User: The target is the DUF721 domain-containing protein from a Saprospirales bacterium.

Target sequence: MMFKKSNEQKLGDILKQFSSKRKIKPGYDQYRVKKWWHENMGGMINEQTSGIYLKHKALYISVSSASLRSELNMSRDALREKINRELDGEVVEKIIVR

Starting minibinder: MTLEEEAEAVVAKAPPEDRAEYAGDVAEFAGLLQAFLQKQKKLAKGADPGITDAQVKQRNKPLLDKTFRELLIVILNPINQ

Predicted structure:
């Protein structure tokens, strides 16, 4: 085997399993998307992101830069696919940039 | 503030009709984390018979506390419905 699951991965799986069939699942999905955004978009984009939330599988992204807003609007489908691939699920159905 | 106090504060922020369910979720998840710790104690004793339960608990505490706090964040997120 190349590697075993770390304790962090095992505990992450426990949280995922626990959340999946409970009222807290939408909160779990939002937590994962927010964490992904923070970890993957870099400091500049995070500084320009004034709000991010997930409601009914629509990801709302509020940005303070017109150029960033334009770039995100052009890339909505690619971003949605990347997020869902990396979060291993159909977490986001559409992206709304504000 | 202790983790128990943090959890109580988070549950208190929920609508009154949801508080019992979220308190139950917190208690049940704490039980899963305790079960994880018990498994770690058995594994550690197998690898190092001289290790104490306290040493295993201390070694695992940062990650267990982090995971418990992640659940508290998850509970707060439904408030943004």
């Amino acid at each position: 085997m190349m590697f075993k699951k770390s304790n962090e991965q095992k505990l992450g799986d426990i949280l995922k399993q626990f959340s999946s069939k409970r009222k807290i699942k939408p909160g779990y999905d939002q937590y994962r998307v927010k964490k992904w955004w923070h970890e993957n978009m870099g400091g500049m984009i995070n500084e320009q992101t004034s709000g991010i939330y997930l409601k009914h599988k629509a990801l709302y992204i509020s940005v303070s830069s017109a150029s960033l807003r334009s770039e995100l609007n052009m890339s909505r489908d690619a971003l949605r696919e990347k997020i869902n691939r990396e979060l291993d699920g159909e977490v986001v159905e559409k992206i709304i940039v504000r | 503030m202790t983790l128990e106090e943090e959890a109580e504060a988070v549950v208190a922020k929920a609508p009154p009709e949801d508080r019992a369910e979220y308190a139950g979720d917190v208690a049940e998840f704490a039980g899963l984390l305790q079960a994880f710790l018990q498994k770690q104690k058995k594994l550690a004793k197998g690898a190092d018979p001289g290790i104490t339960d306290a040493q295993v608990k201390q070694r695992n505490k940062p990650l267990l506390d982090k995971t418990f706090r992640e659940l508290l964040i998850v509970i707060l997120n439904p408030i943004n419905q």

Expert: All structures and binding outcomes here are predictions from computed models, not measurements.

User: With the starting design as the template, what does p.Glu28Ile do? The binder's Glu28, in helix 2, lies against target Phe18 and forms a salt bridge with target Arg22.

Expert: This mutant is a far poorer predicted binder, with no reliable placement on the target. Isoleucine cannot pair with Arg22, and its branching near the backbone may suit the space beside Phe18 badly. The template stays.

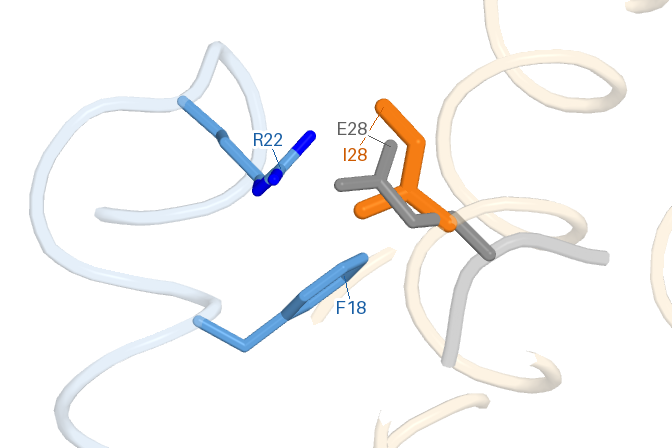
The p.Glu28Ile mutant is laid onto the template's pose near target Phe18 and Arg22, with the old side chain gray, the new one orange and target residues blue. Dashes in these pictures mark polar contacts in a single prediction; a bond that most other predictions lack is treated as absent in the text.

User: What about p.Ile75Val? The binder's Ile75, in helix 3, only grazes target Ile24.

Expert: It is expected to be a much weaker binder, and its position on the target becomes uncertain. So light a contact does not explain that. Ile75 may help support the binder's own helices.

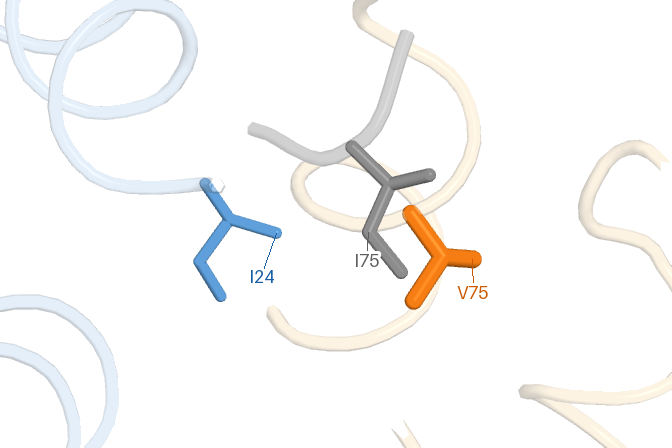
The p.Ile75Val edit is shown with target Ile24.

User: And p.Leu63Ala? This helix 3 leucine rests against target Asn7, Glu8 and Leu11.

Expert: The mutant is a better predicted binder and becomes the template. Ala63 only brushes Leu11, but contacts appear elsewhere: binder Glu21 forms a salt bridge with target Lys23, binder Phe36 reaches target Ile14, and binder Gln81 hydrogen-bonds to the backbone of target Leu54. Removing bulk may let the binder settle more closely along the target.

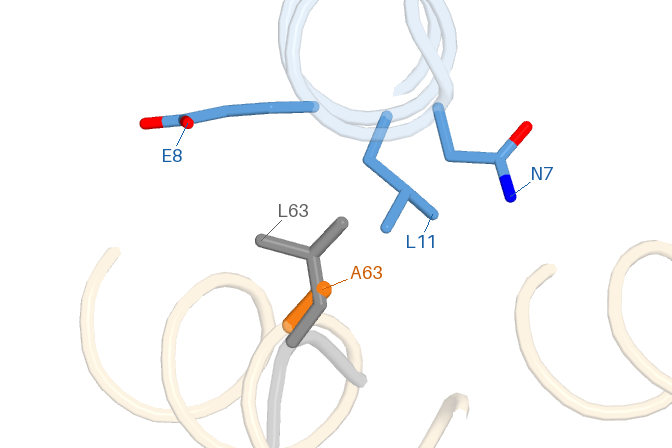
The p.Leu63Ala edit is shown with target Asn7, Glu8 and Leu11.

User: How does p.Glu70Phe compare with that template? The binder's Glu70, in helix 3, lies against target Tyr31 and hydrogen-bonds to it.

Expert: Expect a much weaker binder, for which no dependable bound arrangement emerges. Phenylalanine cannot keep the hydrogen bond, and its rigid ring may crowd Tyr31.

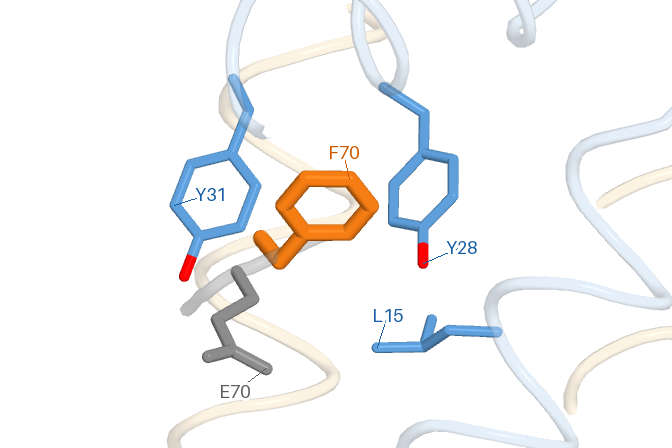
The p.Glu70Phe edit is shown with target Leu15, Tyr28 and Tyr31.

User: The binder's Ile73, a turn further along, also touches target Tyr31. What happens with p.Ile73Val?

Expert: Predicted binding is about the same, so the template stays. The shorter valine only skims Tyr31, which suggests that close contact from this position matters little.

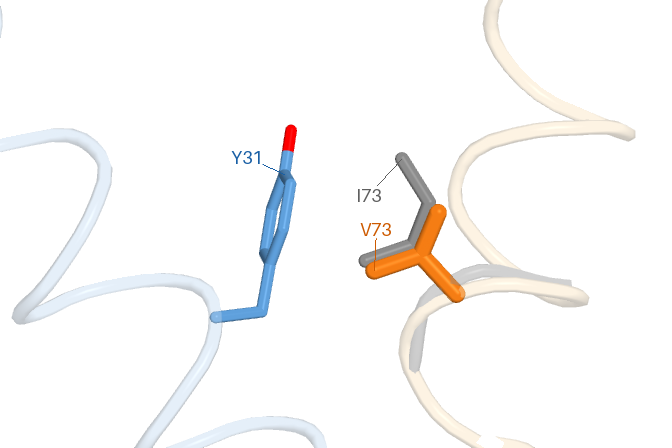
The p.Ile73Val edit is shown with target Tyr31.

User: What does p.Ile75Phe do to the binder position that grazes target Ile24?

Expert: It gives a poorer predicted binder. Phe75 makes fuller contact with Ile24, but binder Tyr22 loses its own contact there. The hydrogen bonds from binder Asn77 and Gln81 to the backbone at target Gly27 and Leu54, respectively, also go. With both a smaller and a larger residue faring worse, the position seems to need a close fit in size and shape.

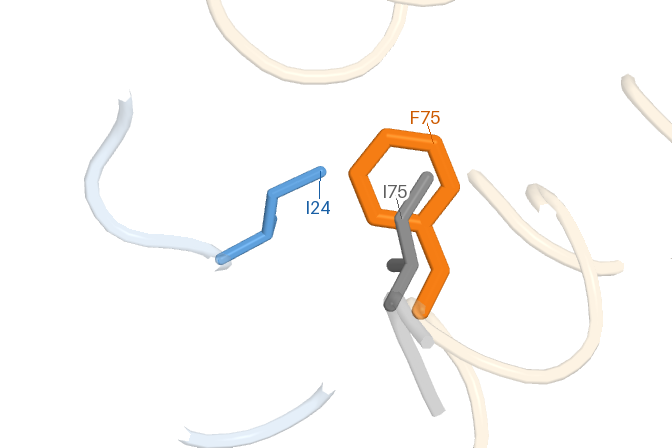
The p.Ile75Phe edit is shown with target Ile24.

User: How about p.Phe29Ile? The binder's Phe29, in helix 2, nestles against target Ile14, Leu15 and Phe18.

Expert: This is a far poorer predicted binder, and the model cannot place it with any certainty. Isoleucine is hydrophobic too, but it probably lacks the reach and broad face needed to span that patch.

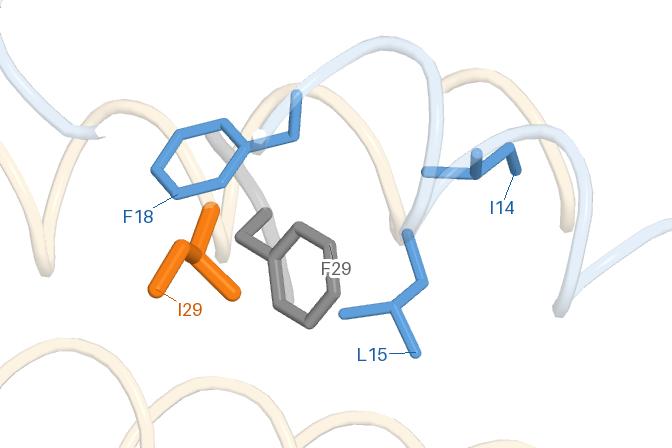
The p.Phe29Ile edit is shown with target Ile14, Leu15 and Phe18.

User: And p.Glu70Arg, replacing the binder glutamate that touches and hydrogen-bonds to target Tyr31?

Expert: The mutant is expected to be a weaker binder, though the drop is smaller than with phenylalanine. Arg70 keeps both interactions with Tyr31, touches target Leu15 and forms a salt bridge with target Glu8, while binder Ile73 loses touch with Tyr31. The contacts alone do not explain the decline. Keeping the hydrogen bond may soften the cost, but both replacements are bulkier than glutamate and lack its negative charge, and either difference could matter.

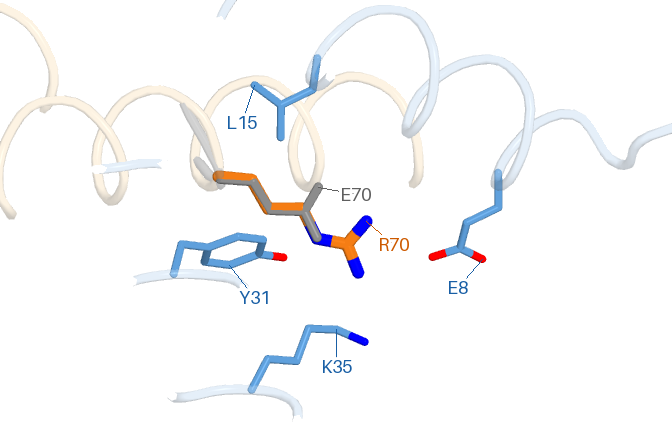
The p.Glu70Arg edit is shown with target Glu8, Leu15, Tyr31 and Lys35.

User: The binder's Asp18, in helix 2, forms a salt bridge with target Lys23. What comes of p.Asp18Glu?

Expert: It is neither a better nor a poorer predicted binder. Glu18 keeps the salt bridge, and the flexible lysine presumably accommodates the extra length.

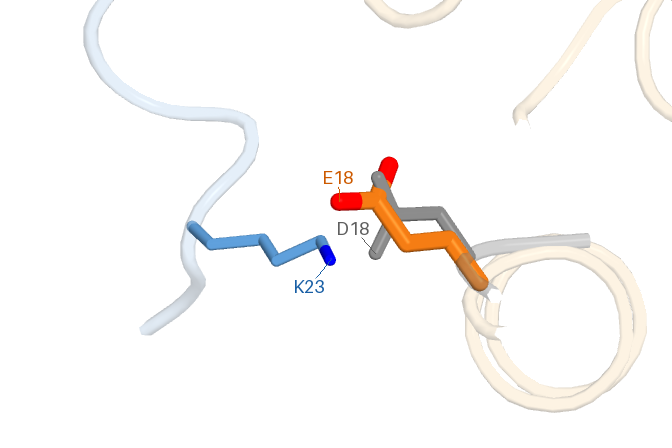
The p.Asp18Glu edit is shown with target Lys23.

User: What about p.Lys66Asn? This helix 3 lysine pairs with target Glu8.

Expert: The mutant is expected to bind about as well as the template. Asn66 makes no lasting contact with the target, so the salt bridge appears dispensable. Charge pairs open to water often contribute little.

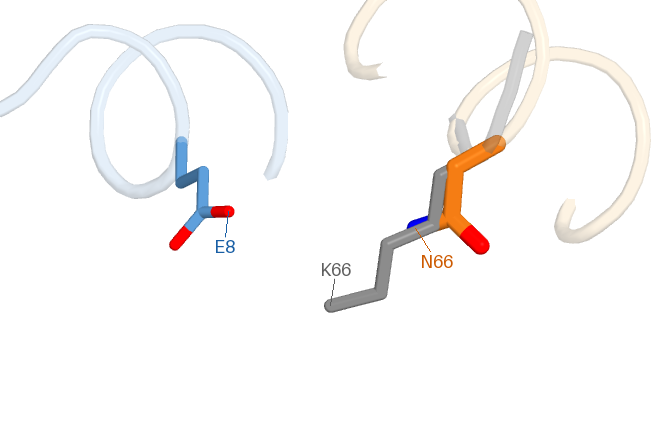
The p.Lys66Asn edit is shown with target Glu8.

User: The binder's Leu72, in helix 3, has no consistent contact with the target. Does p.Leu72Ile matter?

Expert: Predicted binding is essentially unchanged. Ile72 also stays clear of the target. Binder Asn77 no longer rests against target Gly27, and binder Gln81 loses its hydrogen bonds to target Gln30 and the Leu54 backbone, so those contacts seem to carry little weight.

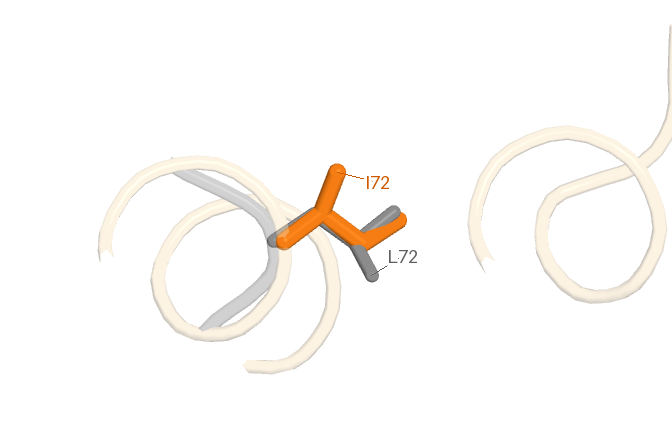
The p.Leu72Ile edit is shown, with no target residue near enough to be drawn.

User: And p.Leu32Ile? This helix 2 leucine sits against target Ile14 and Phe18.

Expert: The result is a comparable predicted binder. Ile32 keeps Phe18, although both it and binder Phe36 lose contact with Ile14. A similarly sized hydrophobic residue beside Phe18 seems sufficient.

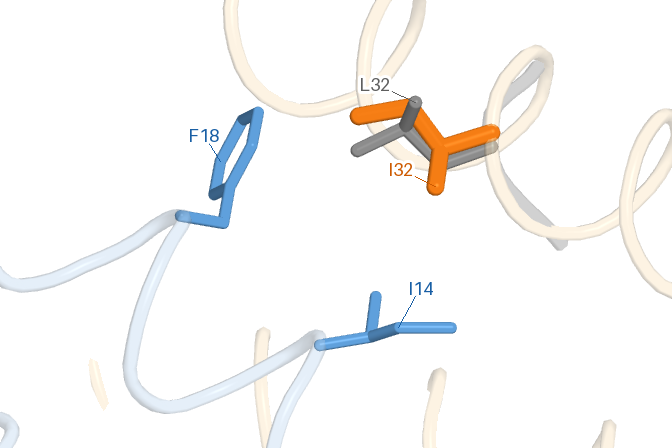
The p.Leu32Ile edit is shown with target Ile14 and Phe18.

User: What does p.Asn77Arg do? The binder's Asn77, in helix 3, touches target Gly27 and Gln30 and hydrogen-bonds to the Gly27 backbone.

Expert: Expected binding stays about level. Arg77 lies against target Gln30 and Lys34, bringing its positive charge close to the lysine's. Its backbone hydrogen bond is gone, as is the one from binder Gln81 to target Leu54. The new contact may offset these costs, or this edge of the interface may simply be tolerant.

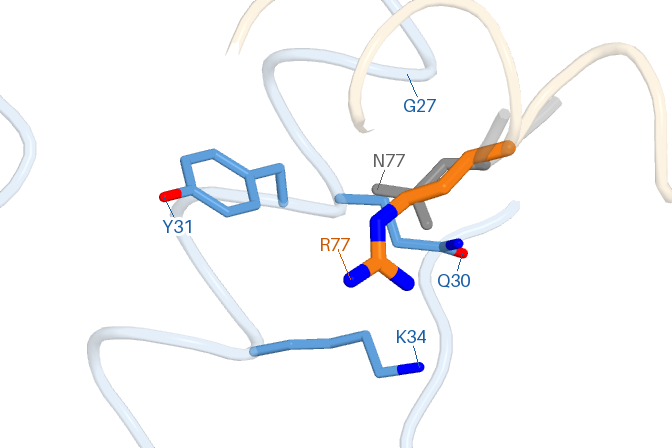
The p.Asn77Arg edit is shown with target Gly27, Gln30, Tyr31 and Lys34.

User: How does p.Leu71Phe fare? The binder's Leu71, in helix 3, meets target Leu15 and Phe18.

Expert: It is expected to be a weaker binder. Phe71 touches the same residues, and binder Ile75 moves against target Ile24. However, binder Tyr22 loses Ile24, and binder Asp18 loses its salt bridge with target Lys23. The larger ring probably shifts the helices in a region that leucine already fills.

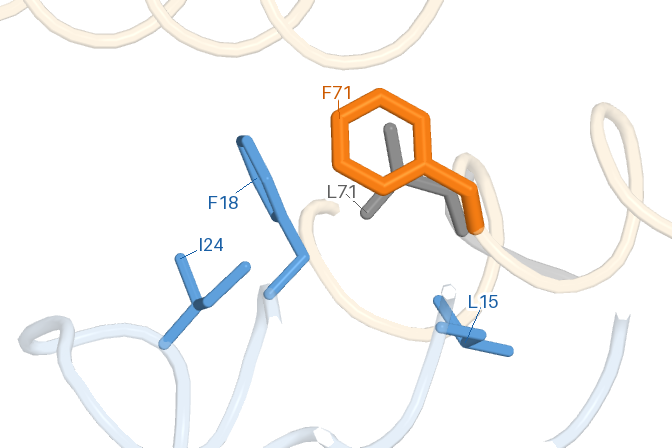
The p.Leu71Phe edit is shown with target Leu15, Phe18 and Ile24.

User: What about p.Glu21Pro? This helix 2 glutamate lies along target Lys23 and forms a salt bridge with it.

Expert: As a predicted binder it roughly matches the template, which stays. Pro21 has no persistent target contact, and binder Asp18 also lets go of Lys23. Binder Asn77 loses its hydrogen bond to target Gly27 and its close fit against target Gln30. Meanwhile, binder Ile75 and Asn80 settle against target Ile24, and binder Ile79 against target Pro26. These gains may balance the losses, and proline is often tolerated near the start of a helix.

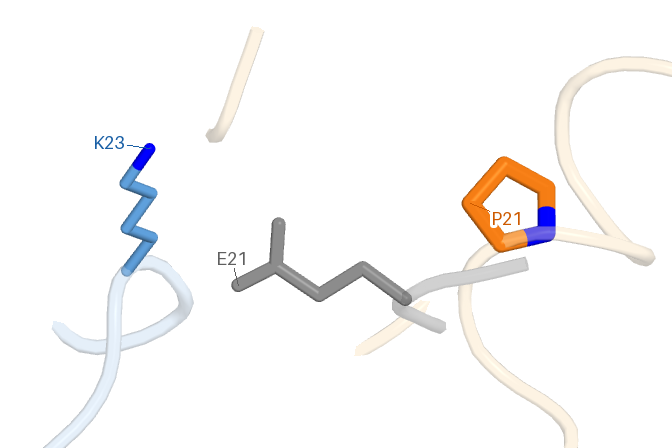
The p.Glu21Pro edit is shown with target Lys23.

User: And p.Pro78Gln? The binder's Pro78, late in helix 3, rests against target Gly27.

Expert: This mutant is expected to be a stronger binder and becomes the template. Gln78 lies against target Ile24 and Pro26 and hydrogen-bonds to the Gly27 backbone, while binder Gln81 gives up its hydrogen bond to target Gln30. Glycine leaves the target's backbone accessible, which likely suits a longer polar side chain. Removing proline may also ease the end of the helix.

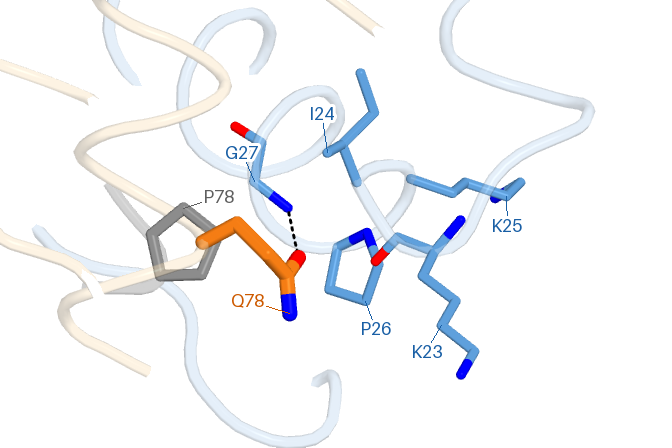
The p.Pro78Gln edit is shown with target Lys23, Ile24, Lys25, Pro26 and Gly27.

User: Which design is best overall?

Expert: The one carrying p.Leu63Ala and p.Pro78Gln. It is a far better predicted binder than the starting design, and its modeled interface is well defined.

Final sequence: MTLEEEAEAVVAKAPPEDRAEYAGDVAEFAGLLQAFLQKQKKLAKGADPGITDAQVKQRNKPALDKTFRELLIVILNQINQ

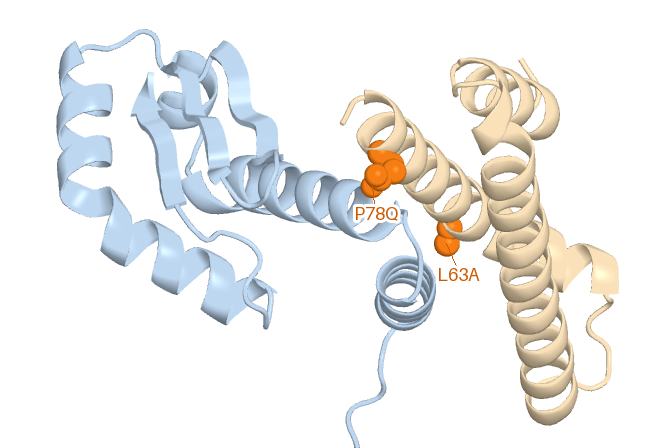
The final complex is shown with the target pale blue, the binder pale orange and the side chains that differ from the start as orange spheres.

User: What does this target want from a binder?

Expert: The predictions favor closely fitted hydrophobic side chains over target Leu11, Ile14, Leu15 and Phe18. On the binder, that means aromatic Phe29, leucine rather than phenylalanine at 71, and leucine or isoleucine at 32. Binder Phe36, Leu64 and Thr67 cover target Leu11, and binder Tyr22 and Val74 meet target Ile24, though no mutant tests these positions.

Around that core, they favor binder Glu28 pairing with target Arg22, binder Glu70 hydrogen-bonding to target Tyr31, and binder Gln78 reaching the backbone of target Gly27. Binder position 63 does better with a small alanine, and 75 with isoleucine. Positions 18, 21, 66, 72, 73 and 77 tolerate the replacements tried, and the salt bridges to target Lys23 and Glu8 appear optional.

The predictions argue against swapping Glu28 or Glu70 for hydrophobic residues, reversing the charge at 70, shrinking Phe29, enlarging Leu71 or resizing Ile75.